The binder covers the exposed face and edge of a β-sheet, along with a neighbouring helix, on small ribosomal subunit protein bS6 from Chlamydia pneumoniae. This surface has a hydrophobic centre bordered by charged and aromatic side chains.

Target sequence: MGKKENQLYEGAYVFSVTLSEEARRKALDKVISGITNYGGEIHKIHDQGRKKLAYTIRGAREGYYYFIYFSVSPGAITELWKEYHLNEDLLRFMTLRADSVKEVLEFASLPE

Starting design, a 93-residue minibinder: MIIIKINEDEEVILDIEKRMLIKRNKKTDEKEPILESNNLKYDEEKKEIVVILDFQISEETAESYLKIFKKAFKGKKVELKKKGGIYYLIVKL

Predicted starting complex, target first:
Amino acid sequence: MGKKENQLYEGAYVFSVTLSEEARRKALDKVISGITNYGGEIHKIHDQGRKKLAYTIRGAREGYYYFIYFSVSPGAITELWKEYHLNEDLLRFMTLRADSVKEVLEFASLPE
Amino acid sequence: MIIIKINEDEEVILDIEKRMLIKRNKKTDEKEPILESNNLKYDEEKKEIVVILDFQISEETAESYLKIFKKAFKGKKVELKKKGGIYYLIVKL
């Protein structure tokens, strides 16, 4: 498995607006469970709601945005990234090494 | 795969197929995964790594990402640009 201590990450996740509320909740739960099943710890989940995309993705102009701060081992994070690549509910994702957990996230509206 | 030398002990691995940036210590083979993103790209003509930050993020958040990249790519020019309301992280190799 990973050979080092857990490291902190910020994950940005965008789900399709065509998902029902139930399906979206289930898709989010799948992301969370993936993290915990690899021995990770969830620190904070920011539900940013429905927001416009910077550009159209697969015909979608909006998505449901979640930001999750979590820690996992270096070995586990690369396995999670493989799972994200295969996850059809995710329109966009980005995982980035983080220095601290942000308790409040501020976002600007994108121009149209 | 593209391997970017940072200094005597450190390199960054760009895996375009897996869309990952991983920092590696060459003496210990320790790896620190830095980034995975659908929007990680390499511009071969300009010799630049580009990350399109197509999420709705604040300038403060974009600046925090810039700091992380500057630490990872010490000795390289790392820029944060805003174009059409979208932030771009650019590493010039």

None of these binders has been made or tested; all structures and outcomes are computed.

## Variant 1: Asp29 and the helix

Q: Would changing binder Asp29 to Tyr, Ile68 to Val, Phe69 to Trp and Lys71 to Tyr improve the design? Asp29 has no lasting contact, Ile68 rests on target Leu96, Phe69 grazes it, and Lys71 forms a salt bridge with target Asp99.

A: Probably not; predicted binding looks unchanged, and the edits are dropped. Val68 and Tyr71 reach target Arg97, where a hydrogen bond from Tyr71 may offset the lost salt bridge.

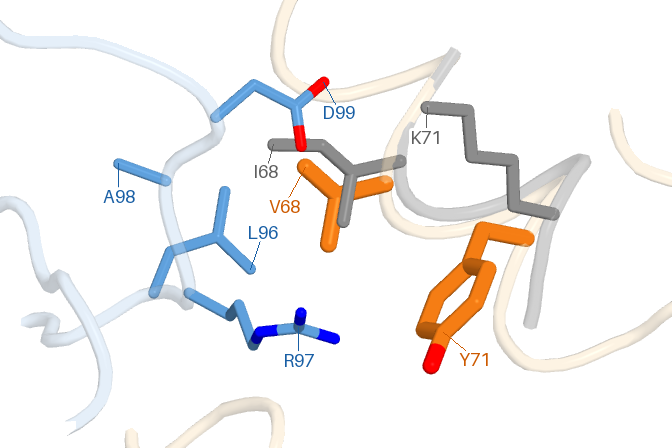
Ile68 to Val and Lys71 to Tyr near target Leu96, Arg97 and Asp99, with old side chains gray, new ones orange and target residues blue. Here and below, any dashes link polar atoms that lie close in one sampled model; a bond that most other predictions lack is treated as absent in the text.

## Variant 2: Gly85

Q: Binder Gly85 skims target Leu110 and Pro111. What does Gly85 to Lys do to target engagement?

A: Probably nothing, so glycine stays. Lys85 hydrogen-bonds to the backbone of target Ala108, but bonds to target Tyr55 disappear, perhaps cancelling the gain.

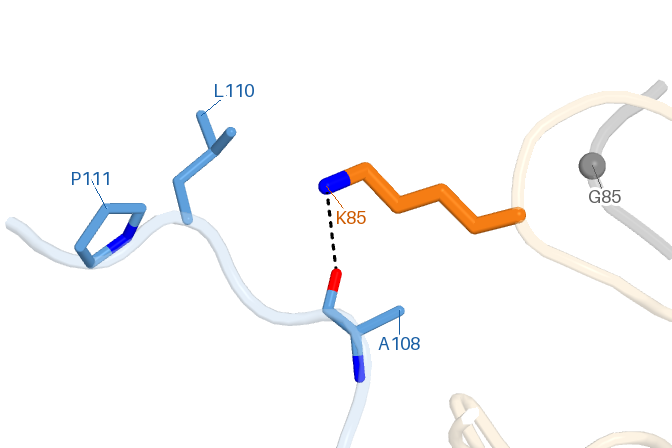
Gly85 to Lys beside target Ala108, Leu110 and Pro111.

## Variant 3: Leu80

Q: Binder Leu80 makes no stable target contact. After Leu80 to Lys, is binding tighter or weaker?

A: Weaker, the prediction suggests, and the edit is discarded. Lys80 also stays clear of the target. A charge replacing a hydrophobic strand residue may unsettle the binder's own packing.

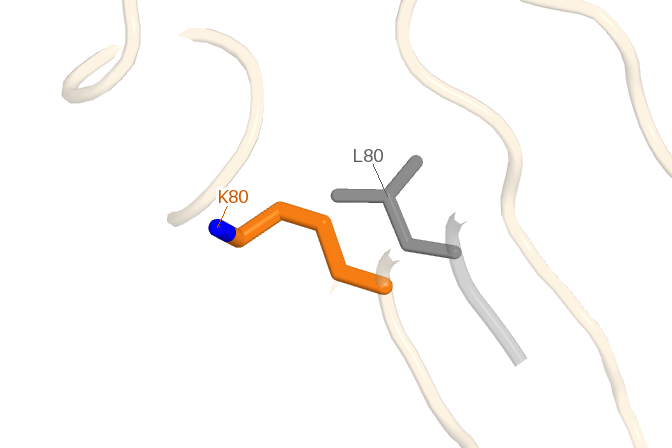
Leu80 to Lys, with no target residue near enough to draw.

## Variant 4: Positions 37 to 39 and 53

Q: Could you say whether binder Ser37 to Ala, Asn38 to Ser, Asn39 to Asp and Leu53 to Pro are favourable together? Ser37 and Leu53 touch target Met94, Asn38 touches target Arg92, and Asn39 hydrogen-bonds to target Tyr55.

A: They are predicted to be strongly unfavourable and are dropped. Ser38 bonds to the backbone of target Phe93, but Pro53 leaves Met94, and backbone bonds to target Tyr9 and Arg97 vanish. Proline may distort the loop, though no single edit can be blamed.

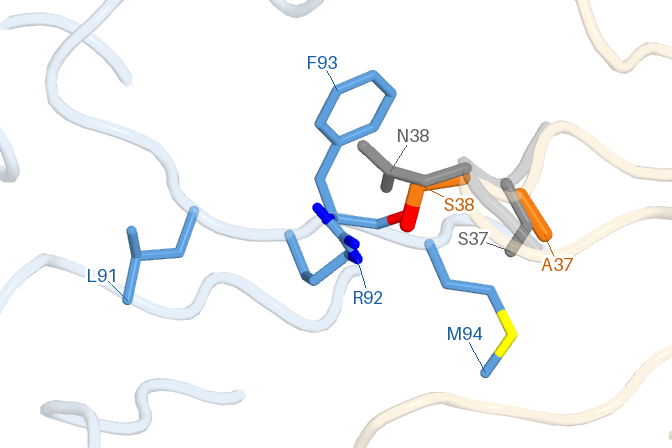
Asn38 to Ser and Ser37 to Ala near target Arg92, Phe93 and Met94.

## Variant 5: Positions 54, 56, 68 and 86

Q: Binder Asp54 bonds to target Tyr55 and Arg92, Gln56 touches target Lys51 and Leu110, Ile68 meets target Leu96, and Ile86 meets target Ala54. Is combining Asp54 to Phe, Gln56 to Glu, Ile68 to Val and Ile86 to Tyr affinity-enhancing, affinity-reducing or neutral?

A: Neutral, as computed, so none is kept. Phe54 covers target Ala12, Val14 and Tyr65 while binder Phe55 loses them. One ring apparently just replaces another on the same patch.

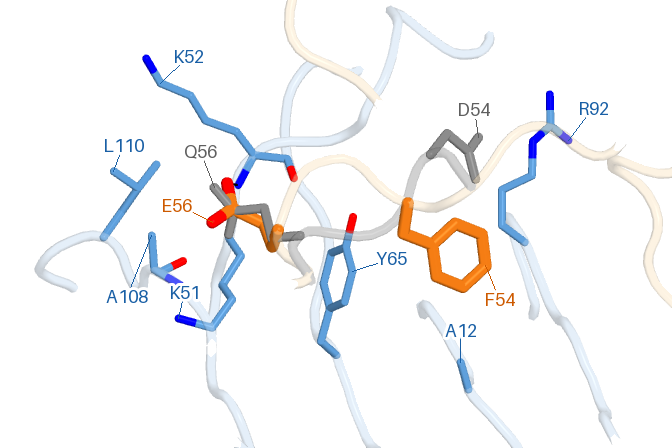
Gln56 to Glu and Asp54 to Phe near target Ala12, Lys52, Tyr65 and Arg92.

## Variant 6: Binder Tyr65

Q: Binder Tyr65 hydrogen-bonds to target Glu10 and lies against target Met94 and Leu96. Is Tyr65 to Met bad news for binding?

A: No, the predicted news is neutral, and tyrosine stays. Met65 loses Glu10 but still covers Met94 and Leu96, suggesting that hydrophobic cover matters more here than the hydrogen bond.

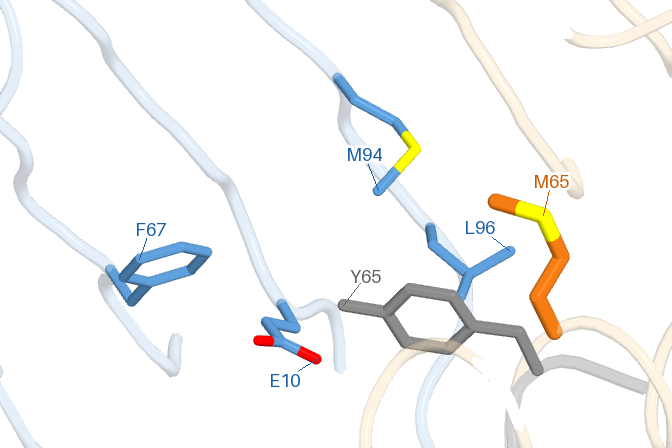
Tyr65 to Met near target Glu10, Met94 and Leu96.

## Variant 7: Val51

Q: Binder Val51 has no lasting target contact. Would Val51 to Tyr make the binder better?

A: Probably not; it looks worse and is discarded. Tyr51 reaches target Met94, but binder Leu35 and Leu53 lose their hold on it. The large ring may crowd an already occupied site.

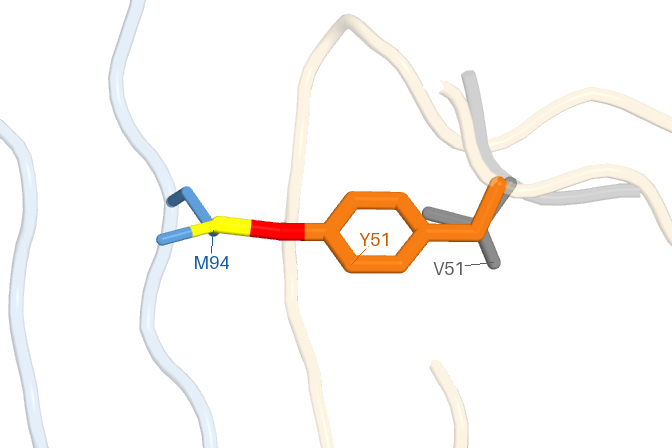
Val51 to Tyr beside target Met94.

## Variant 8: Glu36 and Asn38

Q: Binder Glu36 touches target Trp81 and Phe93 and pairs its backbone with target Thr95, while Asn38 touches target Arg92. How do Glu36 to Val and Asn38 to Gln affect engagement?

A: Engagement is predicted to strengthen, making this the best design so far. Val36 retains Trp81 and the backbone pairing. Gln38 contacts target Trp81, Arg92 and Phe93 and hydrogen-bonds to the Phe93 backbone. Its longer reach may help, although the two edits cannot be separated.

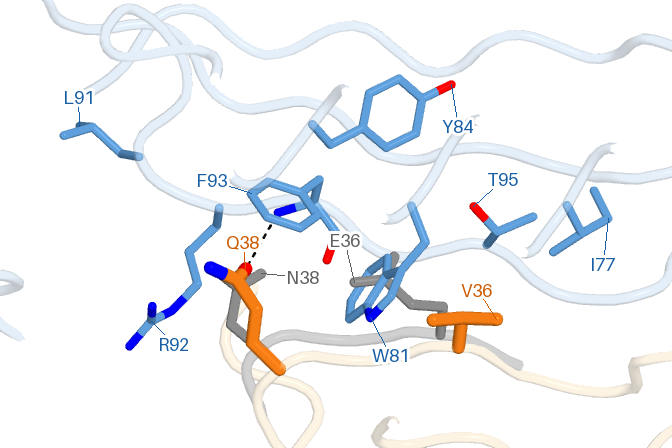
Glu36 to Val and Asn38 to Gln near target Trp81, Arg92, Phe93 and Thr95.

## Variant 9: Positions 14, 18, 31 and 52

Q: Binder Leu14 and Ile52 lack stable contacts, the Lys18 backbone bonds to target Trp81, and Lys31 grazes target Pro74. After Leu14 to Phe, Lys18 to Asn, Lys31 to Glu and Ile52 to Thr, is binding tighter or weaker?

A: Apparently neither; modelled binding is about the same, and the edits are dropped. These positions keep their contact pattern, including the Trp81 bond, which needs only backbone atoms from the binder.

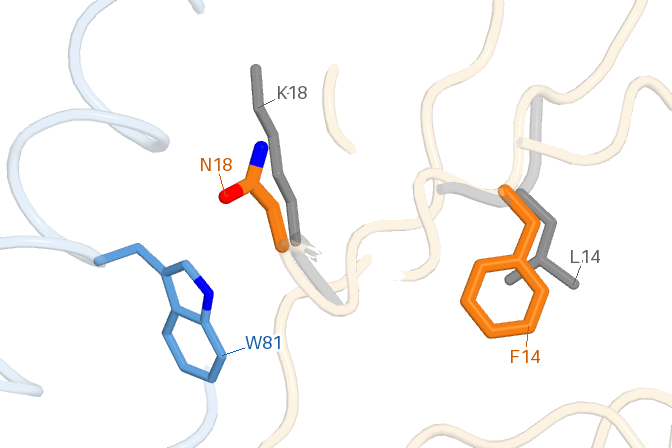
Lys18 to Asn and Leu14 to Phe, with target Trp81.

## Variant 10: Pro33 and Gln38

Q: Could you say whether binder Pro33 to Ile with Gln38 to Leu is favourable? Pro33 contacts target Tyr9, Pro74 and Ile77; Gln38 contacts target Trp81, Arg92 and Phe93.

A: The pair is predicted to be unfavourable and is not kept. Ile33 preserves proline's contacts, whereas Leu38 leaves Arg92 and Phe93 to sit on target Trp81 and His85. Leucine's side chain cannot hydrogen-bond, a plausible cost, though losing proline's rigidity could also matter.

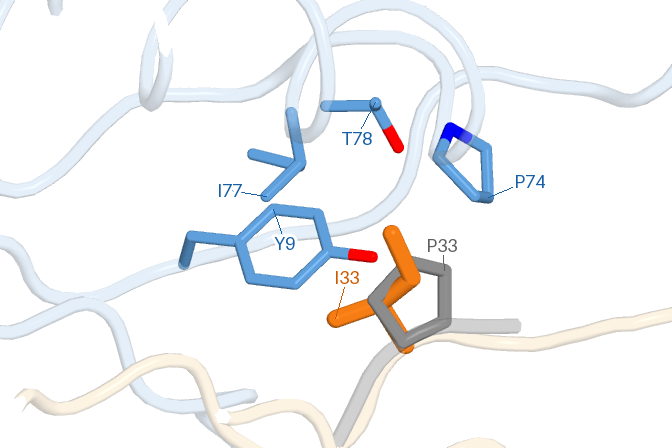
Pro33 to Ile near target Tyr9, Pro74 and Ile77.

## Variant 11: Gln38 and Ser58

Q: Binder Gln38 bonds to the backbone of target Phe93, and Ser58 skims target Glu106 and Ala108. Is Gln38 to Trp with Ser58 to Trp affinity-enhancing, affinity-reducing or neutral?

A: Affinity-reducing, by prediction, so both are discarded. Trp38 touches target His85, Arg92 and Phe93 without the hydrogen bond, and Trp58 reaches target Tyr65, Phe67, Phe107 and Ala108. The lost bond or the added bulk may outweigh these contacts.

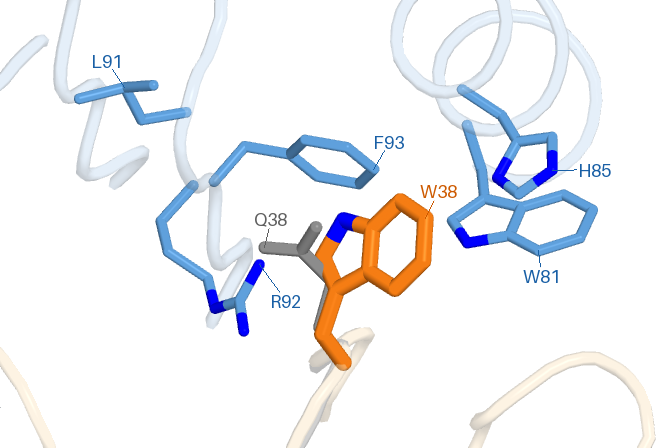
Gln38 to Trp near target His85, Arg92 and Phe93.

## Variant 12: Thr61

Q: Binder Thr61 has no persistent target contact. Is Thr61 to Ile bad news for binding?

A: No, it is expected to be neutral, and threonine stays. Ile61 only brushes target Leu105 and Glu106, probably burying too little surface to matter.

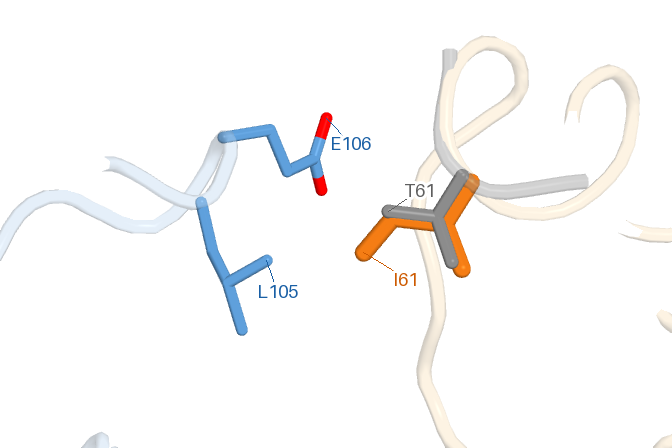
Thr61 to Ile beside target Leu105 and Glu106.

## Variant 13: Val36

Q: Binder Val36 touches target Trp81 and pairs its backbone with target Thr95. Would Val36 to Lys make the binder better?

A: Probably not; it looks unchanged, so valine is retained. Lys36 keeps both contacts, touches target Phe93 and hydrogen-bonds to target His85. Binder Lys18 and Gln38 lose Trp81, possibly evening the balance.

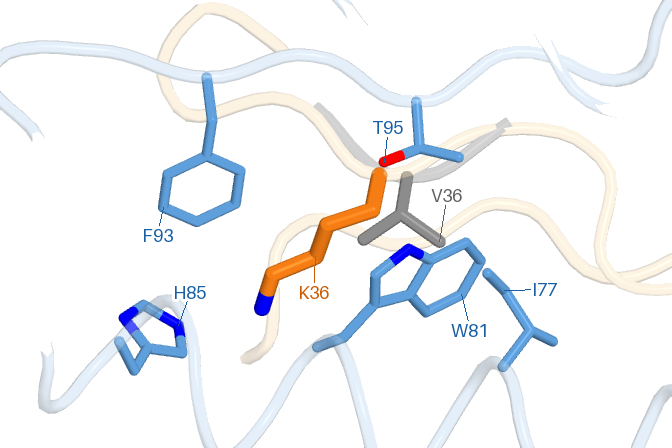
Val36 to Lys near target Trp81, His85, Phe93 and Thr95.

## Variant 14: Ser37

Q: Binder Ser37 rests against target Met94. What does Ser37 to Trp do to engagement?

A: Stronger engagement is predicted, and this becomes the best design so far. Trp37 spreads across target Arg92, Phe93 and Met94, while binder Phe55 trades target Val14 and Arg92 for Phe67. The broad ring probably buries sheet surface that serine cannot reach.

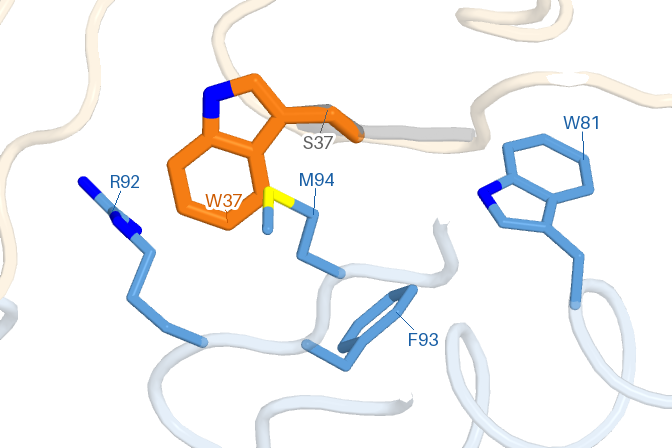
Ser37 to Trp near target Arg92, Phe93 and Met94.

## Variant 15: Val36 and the helix

Q: Binder Val36 contacts target Trp81 and Thr95, Glu59 has no stable contact, Glu60 grazes target Glu106, and Ser64 grazes target Lys102. After Val36 to Ala, Glu59 to Lys, Glu60 to Lys and Ser64 to Ile, is binding tighter or weaker?

A: Tighter, the prediction suggests, and all four are kept. Ala36 preserves valine's contacts, and Ile64 settles against Lys102. The new lysines form no firm contacts but may suit the nearby negative charge of Glu106. Which edit helps is unresolved.

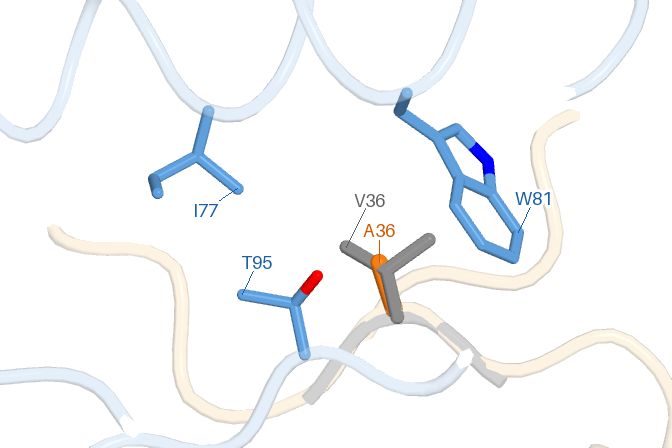
Val36 to Ala near target Ile77, Trp81 and Thr95.

## What the predictions favour

The overall best design is variant 15, predicted to be far better than the start. It carries Glu36 to Ala, Ser37 to Trp, Asn38 to Gln, Glu59 to Lys, Glu60 to Lys and Ser64 to Ile.

Final sequence: MIIIKINEDEEVILDIEKRMLIKRNKKTDEKEPILAWQNLKYDEEKKEIVVILDFQISKKTAEIYLKIFKKAFKGKKVELKKKGGIYYLIVKL

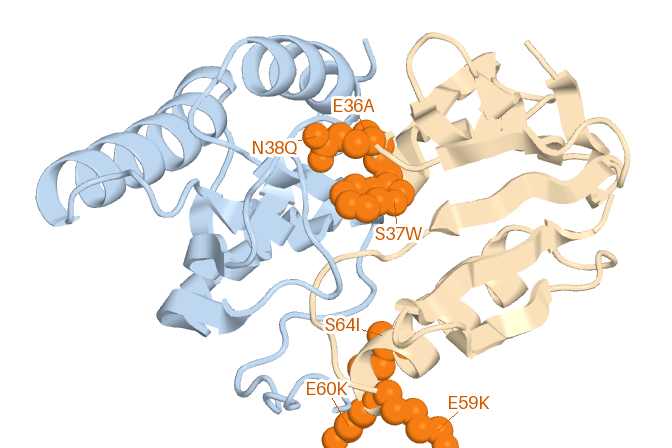
The final complex, with the target pale blue, the binder pale orange and side chains that differ from the start as orange spheres.

The predictions favour a binder strand paired with the target's sheet edge, through backbone bonds from binder positions 34 and 36 to target Arg97 and Thr95. Position 36 maintains this pairing with varied side chains. Beside it, tryptophan at 37 is the only improvement isolated to one edit. Glutamine appears to suit 38 by combining packing with a bond to the target backbone, although its alternatives all come with other edits.

The favoured designs also cover target Met94 and Leu96 with hydrophobic side chains at binder positions 35, 53, 65 and 68, and place one aromatic ring, binder Phe55, over target Ala12 and Tyr65. Isoleucine at binder 64 and lysines at 59 and 60 may help at the rim.

The predictions argue against crowding target Met94 from binder position 51 or placing lysine at binder 80, and more tentatively against proline at 53 and leucine or tryptophan at 38. New contacts often bring no predicted gain when they displace existing ones.